# Substitutions in a 70-residue minibinder against a DUF934 protein

What is the target? It is a DUF934 domain-containing protein from Paracoccaceae, and the sequence shown may be only one domain of it.

Target sequence: MAVLVTDSGFRPDDWRHGYVPLAALSALPDLTGPAAVDLSAPVLSRDDWARLCVALPRLSLIRVRLRHFGDMQALDLARAIRAHGYARRLRAHGAVLAQAYTLVRRAGFDEVELDRDQARRQPPEHWHNNPAWQPRSRLTAR

What is being changed? A minibinder of 70 residues, one variant after another. Each variant is built on the best design so far, called the incumbent, and replaces it only if it is predicted to do better.

Starting binder sequence: HKGRIIMVVISKFDDKYYLSEITDDDELTSRQITKKEAKRIVKELLESDDGPDLQVLLYNSDTNEIKRVR

Co-folded model of the target and the binder:
């Protein structure tokens, strides 16, 4: 079971509606209920970006994959999504470290999804004491 | 014009290596490096005698393994 990390800590993944692939977003008007899209590609084509932008008012959740630590293209995608007026849930997953939580939030993400292995390797205390999340005066030397 | 580096992450993903740096004013830079370069950088950081707040991490994105290096 996936775990969500937010400013409030760890909680179970509450999204139960699955993910629509980017290629199928044109079919959203035919679907009922909340919808989410999973964006695993680091850069969207012009056509895919236009398709996403048309879908923004209908989406309740957008998940963006970070391929590695410091994936600037994924962070830039999140910034662009927010700049186009998307105000609902924006979720990061993939190569996300607790040490980058503040940077991920600043890019516009509301939450981070961890799989079972990631949550085990990065328990809650890693996220609450992240140096980038808190002022440096609270850093813990190791 | 840039802040002081407080965290360095050397990461591996898909047989590529990356050097990422975070500054005390929360700026992130990242660039691809070679395996040889990654080994050299880790060795130099381990032997560094200054940088009182510098944290150094190794992260394997393919396995989610994280190791703190000092």

Where is the site? It combines a loop running from Arg67 to Gly70, a second loop from Gly94 to Ala100, and helix residues including Met72, Leu75, Thr102, Leu103, Arg106, Gln118 and Arg121. Greasy side chains such as Phe69 and Leu97 sit near positively charged arginines.

How are the effects known? Structures and outcomes alike are computed from modelled interfaces, and nothing here is measured by experiment. For the starting design, the modelling does not settle on a reliable placement against the target, so its contacts cannot be stated.

## Asparagine in place of Gln55

Gln55 lies on the binder's fourth strand, with no dependable contacts to report. I'd welcome your opinion on whether asparagine in place of Gln55 pushes the affinity of the binder up or down.

Neither direction, it seems: predicted affinity stays about level, and the incumbent is kept. Asn55 has no lasting contact with the target. Both side chains are polar and uncharged, so the swap is probably a mild one.

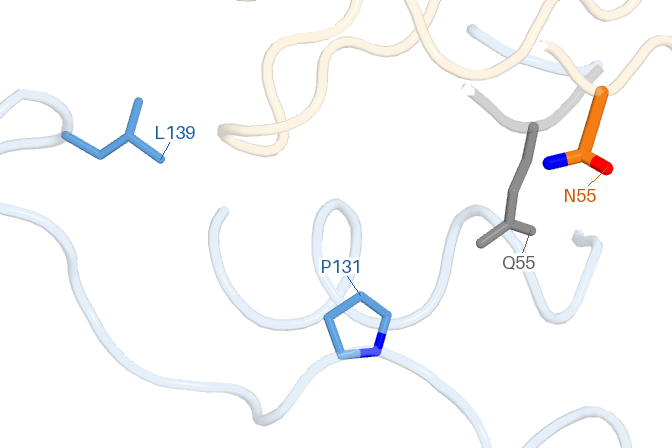
Asparagine in place of Gln55, with the old side chain gray, the new one orange, and target residues Pro131 and Leu139 blue. In every panel, a dashed line is a polar contact in that particular model; the description keeps to bonds found in a majority of the models.

## Glutamate in place of Tyr59

Tyr59 is on the same strand, and its partners are equally uncertain. What is the expected affinity change for the variant with glutamate in place of Tyr59?

None to speak of, by prediction, so the incumbent stays. An aromatic side chain gives way to a charged one, yet the binder is still not reliably placed. The contacts offer no explanation.

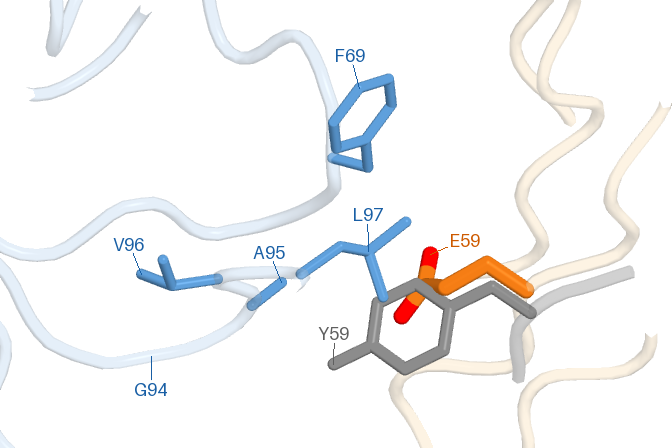
Glutamate in place of Tyr59, near target residues Phe69, Gly94, Ala95, Val96 and Leu97.

## Proline in place of Asp53

Asp53 sits in a loop of the binder, again without a trustworthy contact. Is the variant with proline in place of Asp53 a stronger binder?

No, it is predicted to bind about as well, and the incumbent remains. Pro53 makes no lasting contact with the target, which may be why losing the negative charge costs so little.

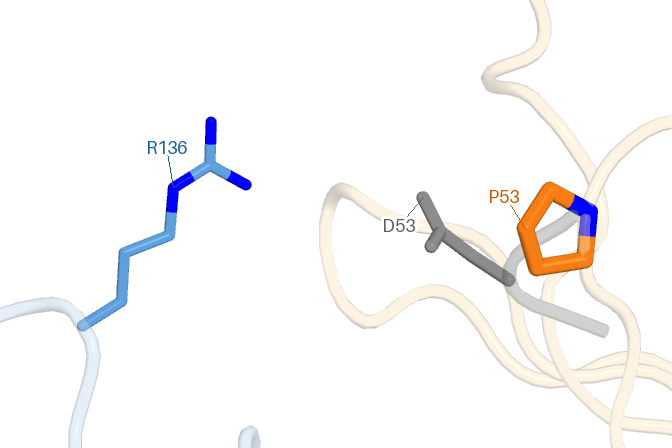
Proline in place of Asp53, with target residue Arg136.

## Alanine in place of Leu28, aspartate in place of Gly51, asparagine in place of Ile66

Three substitutions arrive together here: Leu28 on strand 3, Gly51 in a loop and Ile66 on strand 5. None has a known partner on the target. Describe the binding consequence of this variant.

Decline, according to the prediction; the incumbent is unchanged. The placement is still unsettled. Two greasy side chains are trimmed or made polar, which may contribute, but the three changes cannot be told apart.

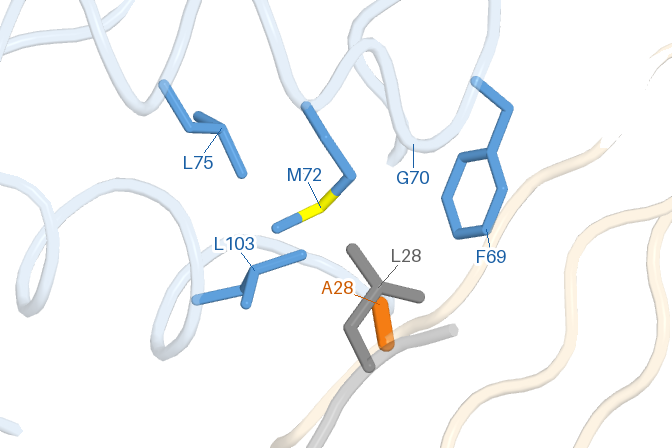
Alanine in place of Leu28, near target residues Phe69, Gly70, Met72, Leu75 and Leu103.

## Alanine in place of Asp26

Asp26 is on strand 3, its contacts unknown. True or false: with alanine in place of Asp26, the binder no longer binds the target as well as the incumbent.

False; it is predicted to bind just as well, though no better, so the incumbent stays. Removing the negative charge does not by itself give the binder a dependable placement.

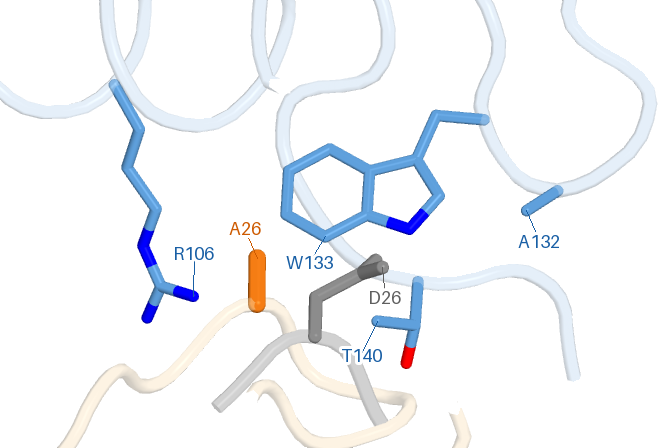
Alanine in place of Asp26, with target residues Arg106, Ala132, Trp133 and Thr140.

## Lysine in place of Ile22

Ile22 is a greasy residue on strand 2, its partners still unclear. Is it true, as my colleague thinks, that the variant with lysine in place of Ile22 binds the target more poorly than the incumbent? I would value your opinion.

Yes, your colleague is right, as far as the prediction goes, and the incumbent is kept. No reliable contacts appear. The likely problem is a charged side chain where a hydrophobic one is preferred.

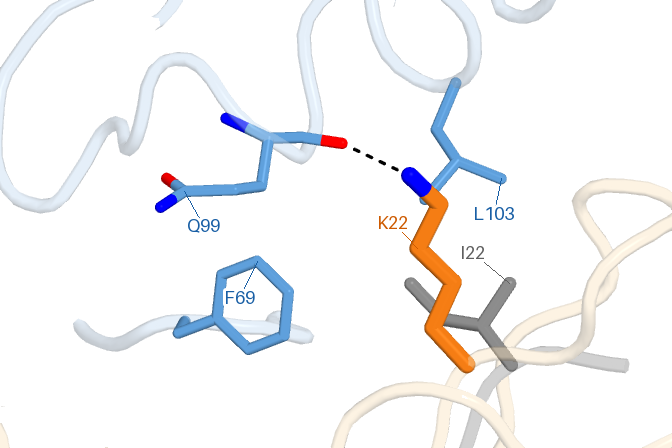
Lysine in place of Ile22, near target residues Phe69, Gln99 and Leu103.

## Tyrosine in place of Asp26

This variant returns to Asp26, whose contacts in the incumbent are still unknown. I'd welcome your opinion on whether tyrosine in place of Asp26 pushes the affinity of the binder up or down.

Up, and by a large predicted margin: this variant becomes the incumbent. Tyr26 lies against the target's Thr102, Arg106 and Pro131. Since alanine here changes little, the gain probably comes from the broad aromatic side chain rather than from losing the aspartate.

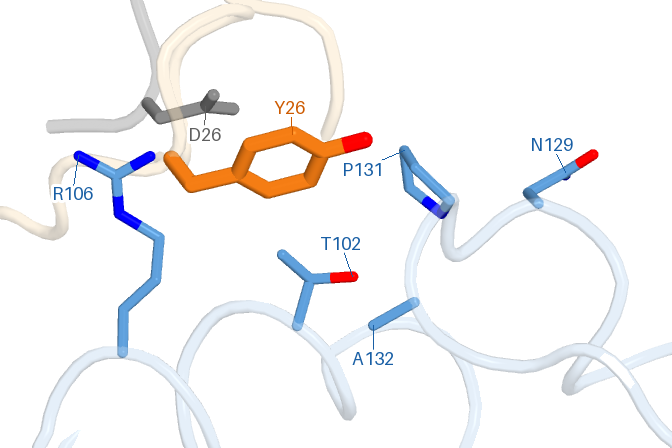
Tyrosine in place of Asp26, with target residues Thr102, Arg106, Asn129, Pro131 and Ala132.

## Arginine in place of Thr63

Thr63, in a loop of the binder, only grazes the target's Asp117. What is the expected affinity change for the variant with arginine in place of Thr63?

A decrease, by prediction, so the incumbent with Tyr26 stands. Arg63 just brushes the target's Arg121, and elsewhere the binder's Val9 loses its packing against Leu97. Two positive charges near each other are a plausible reason.

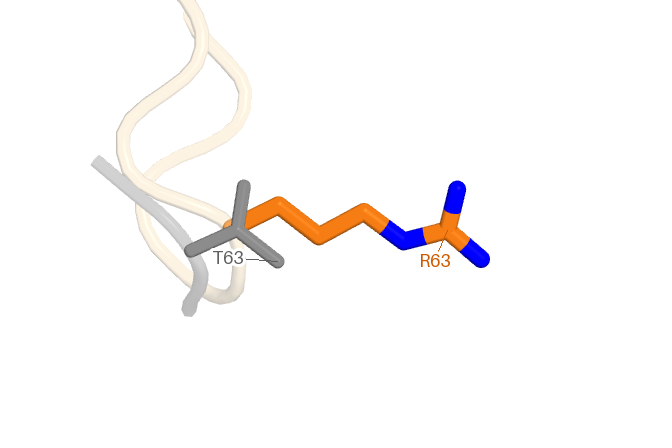
Arginine in place of Thr63, with no target residue close enough to be drawn.

## Glutamate in place of Val9

Val9, on strand 1, nestles against the target's Phe69 and Leu97. Is the variant with glutamate in place of Val9 a stronger binder?

No, it's a much weaker binder in the prediction, and the incumbent is kept. The reliable placement is lost altogether. A negative charge is probably a poor match for two hydrophobic neighbours.

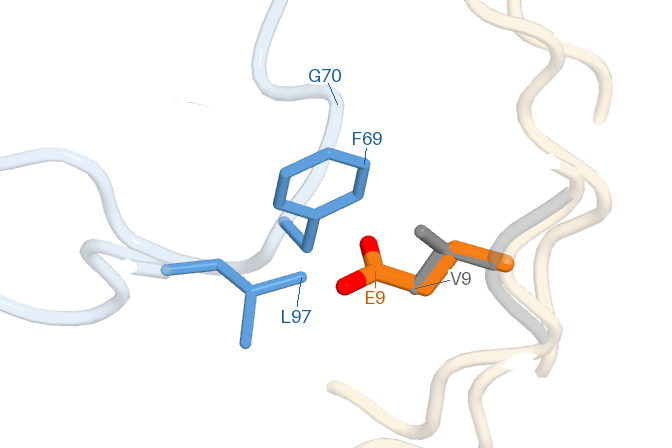
Glutamate in place of Val9, laid onto the earlier design's pose, with target residues Phe69, Gly70 and Leu97.

## Proline in place of Ile66

Ile66, on strand 5, rests on the target's Leu97 and Gln122. Describe the binding consequence of the variant with proline in place of Ile66.

Improvement, and a large one as predicted; Pro66 joins Tyr26 in the new incumbent. Pro66 sits against Arg121 and Gln122. Nearby, the binder's Thr63 gains a backbone hydrogen bond to Arg121 and Glu65 now packs against that arginine, while Phe13 gives up its contact with Arg67. The fuller set of contacts around Arg121 may account for the gain.

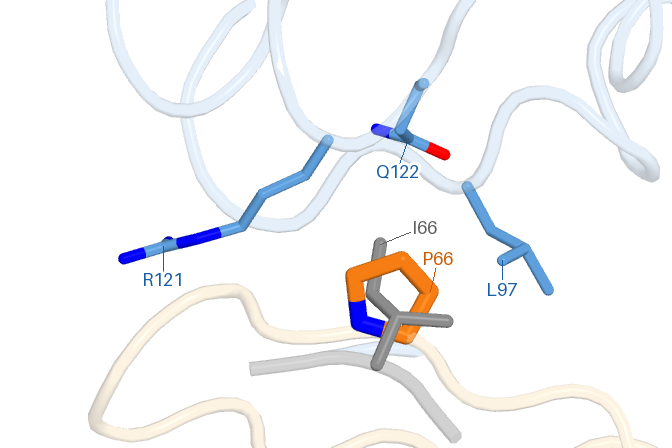
Proline in place of Ile66, with target residues Leu97, Arg121 and Gln122.

## Leucine in place of Ser30, lysine in place of Gln55, tyrosine in place of Leu57

Ser30 skims the target's Gly70, Gln55 lightly meets Gln99 and Asn129, and Leu57 packs against Gln99. True or false: with these three substitutions, the binder no longer binds the target as well as the incumbent.

False; it is predicted to bind better now, and all three are carried forward. Leu30 lightly touches His68, Phe69, Gly70 and Met72, Lys55 keeps no lasting contact, and Tyr57 covers both Leu97 and Gln99. The binder's Tyr59 also reaches Val96, though Val9 loses Leu97. Extra hydrophobic and aromatic contact may help, but no single substitution can claim the credit.

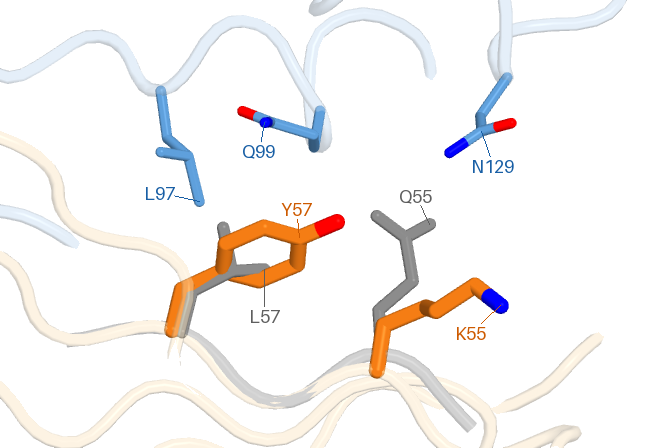
Tyrosine in place of Leu57 and lysine in place of Gln55, with target residues Leu97, Gln99 and Asn129.

## Glutamate in place of Asp25

Asp25, in a loop, makes a hydrogen bond to the target's Arg106 through its backbone. Is it true, as my colleague thinks, that the variant with glutamate in place of Asp25 binds the target more poorly than the incumbent? I would value your opinion.

No, predicted binding is comparable, and the incumbent stays. Glu25 keeps the same backbone bond and the same negative charge, which probably explains the small effect.

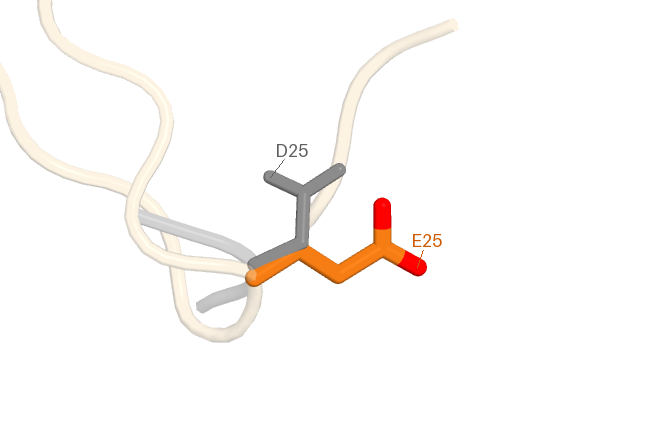
Glutamate in place of Asp25, with no target residue close enough to be drawn.

## Glutamine in place of Tyr57, tryptophan in place of Tyr59, tyrosine in place of Thr63

Tyr57 covers the target's Leu97 and Gln99. Tyr59 packs among Phe69, Ala95, Val96 and Leu97, and its side chain hydrogen-bonds to the backbone of Val96. Thr63 bonds to Arg121 through its own backbone. I'd welcome your opinion on whether this triple variant pushes the affinity of the binder up or down.

Down, and steeply, in the prediction; the incumbent is retained. None of the three positions keeps a dependable contact. Disturbing the tyrosine pair is a plausible cause, but the substitutions are not separated.

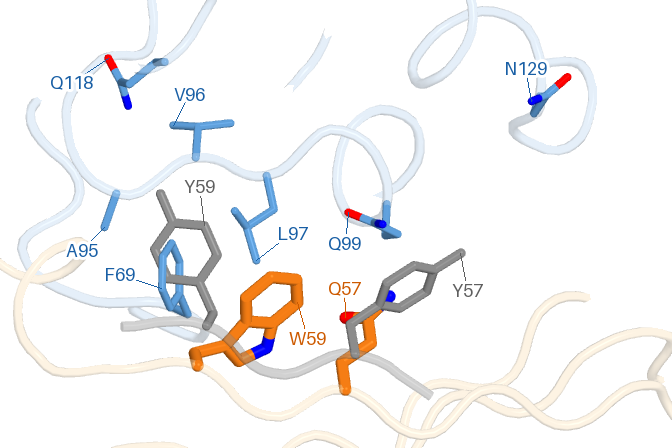
Tryptophan in place of Tyr59 and glutamine in place of Tyr57, near target residues Phe69, Ala95, Val96, Leu97, Gln99, Gln118 and Asn129.

## Aspartate in place of Ser48

Ser48 is a loop residue with no lasting contact to the target. What is the expected affinity change for the variant with aspartate in place of Ser48?

None to speak of, by prediction, and the incumbent stays. Asp48 makes no lasting contact either, so the added charge probably has little to act on.

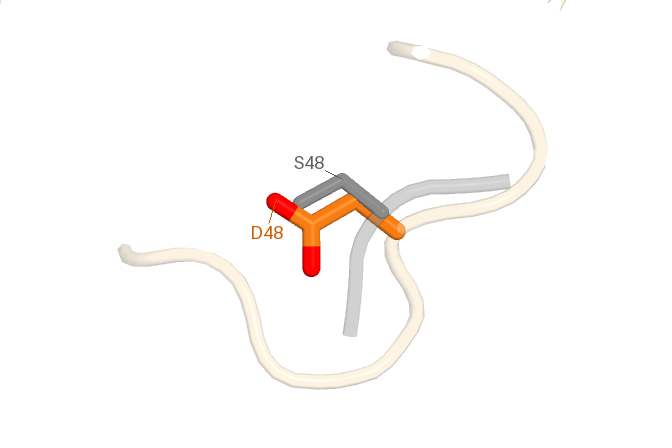
Aspartate in place of Ser48, with no target residue close enough to be drawn.

## Aspartate in place of Phe13

Phe13, on strand 1, lies against the target's His68. Is the variant with aspartate in place of Phe13 a stronger binder?

No, it is predicted to bind about as well, so the incumbent keeps its phenylalanine. Asp13 still meets His68, and the binder's Leu30 now packs against Gly70. These retained and added contacts may offset the lost aromatic ring.

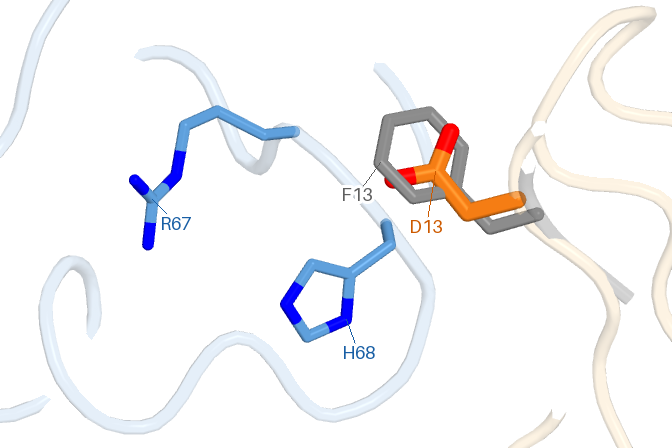
Aspartate in place of Phe13, with target residues Arg67 and His68.

## Isoleucine in place of Thr63

Thr63 holds the target's Arg121 by a backbone hydrogen bond. Describe the binding consequence of the variant with isoleucine in place of Thr63.

None, as predicted, and the incumbent stands. Ile63 keeps the bond, which comes from the backbone, so the uncharged side chain probably matters little.

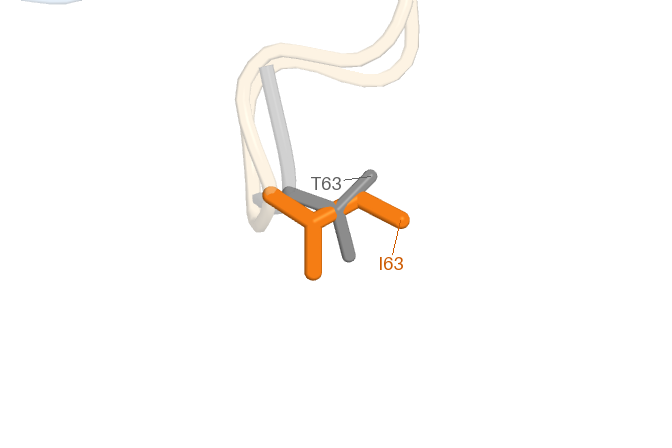
Isoleucine in place of Thr63, with no target residue close enough to be drawn.

## The design that remains

Which design is the overall best? It is the one carrying Tyr26, Leu30, Lys55, Tyr57 and Pro66, predicted to bind far better than the start, with a confidently modelled interface.

Final binder sequence: HKGRIIMVVISKFDDKYYLSEITDDYELTLRQITKKEAKRIVKELLESDDGPDLKVYLYNSDTNEPKRVR

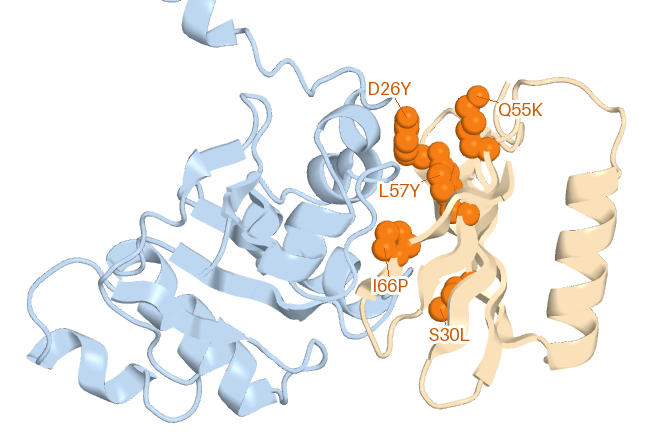
The whole final complex, with the target pale blue, the binder pale orange, and the side chains that differ from the start as orange spheres.

## What this target wants from a binder

Which positions carry the interface? The predictions favor a greasy patch facing the target's Phe69 and Leu97, flanked by contacts to Arg106 and Arg121.

What belongs in the patch? Hydrophobic side chains at binder positions 9 and 22, where glutamate and lysine respectively are predicted to hurt. Leu28 packs against Gly70, Met72 and Leu103, though its replacement is tried only alongside others. Tyrosines at 57 and 59 look well suited, with some doubt: their evidence comes from combined substitutions, and glutamate at 59 changes little in the poorly placed starting design.

What suits the arginines? An aromatic at position 26, beside Arg106 and Thr102, is the clearest case, since tyrosine helps greatly where alanine does not. Near Arg121, proline at 66 is favored, and Glu65 forms a salt bridge, though it is never varied. Position 63 contributes its backbone, so isoleucine is tolerated, but arginine is best avoided.

Where is there freedom? Position 25 accepts glutamate, position 13 accepts aspartate, and position 48, away from the target, tolerates a change of charge. Above all, the predictions advise against placing charge in the greasy patch or positive charge beside Arg121.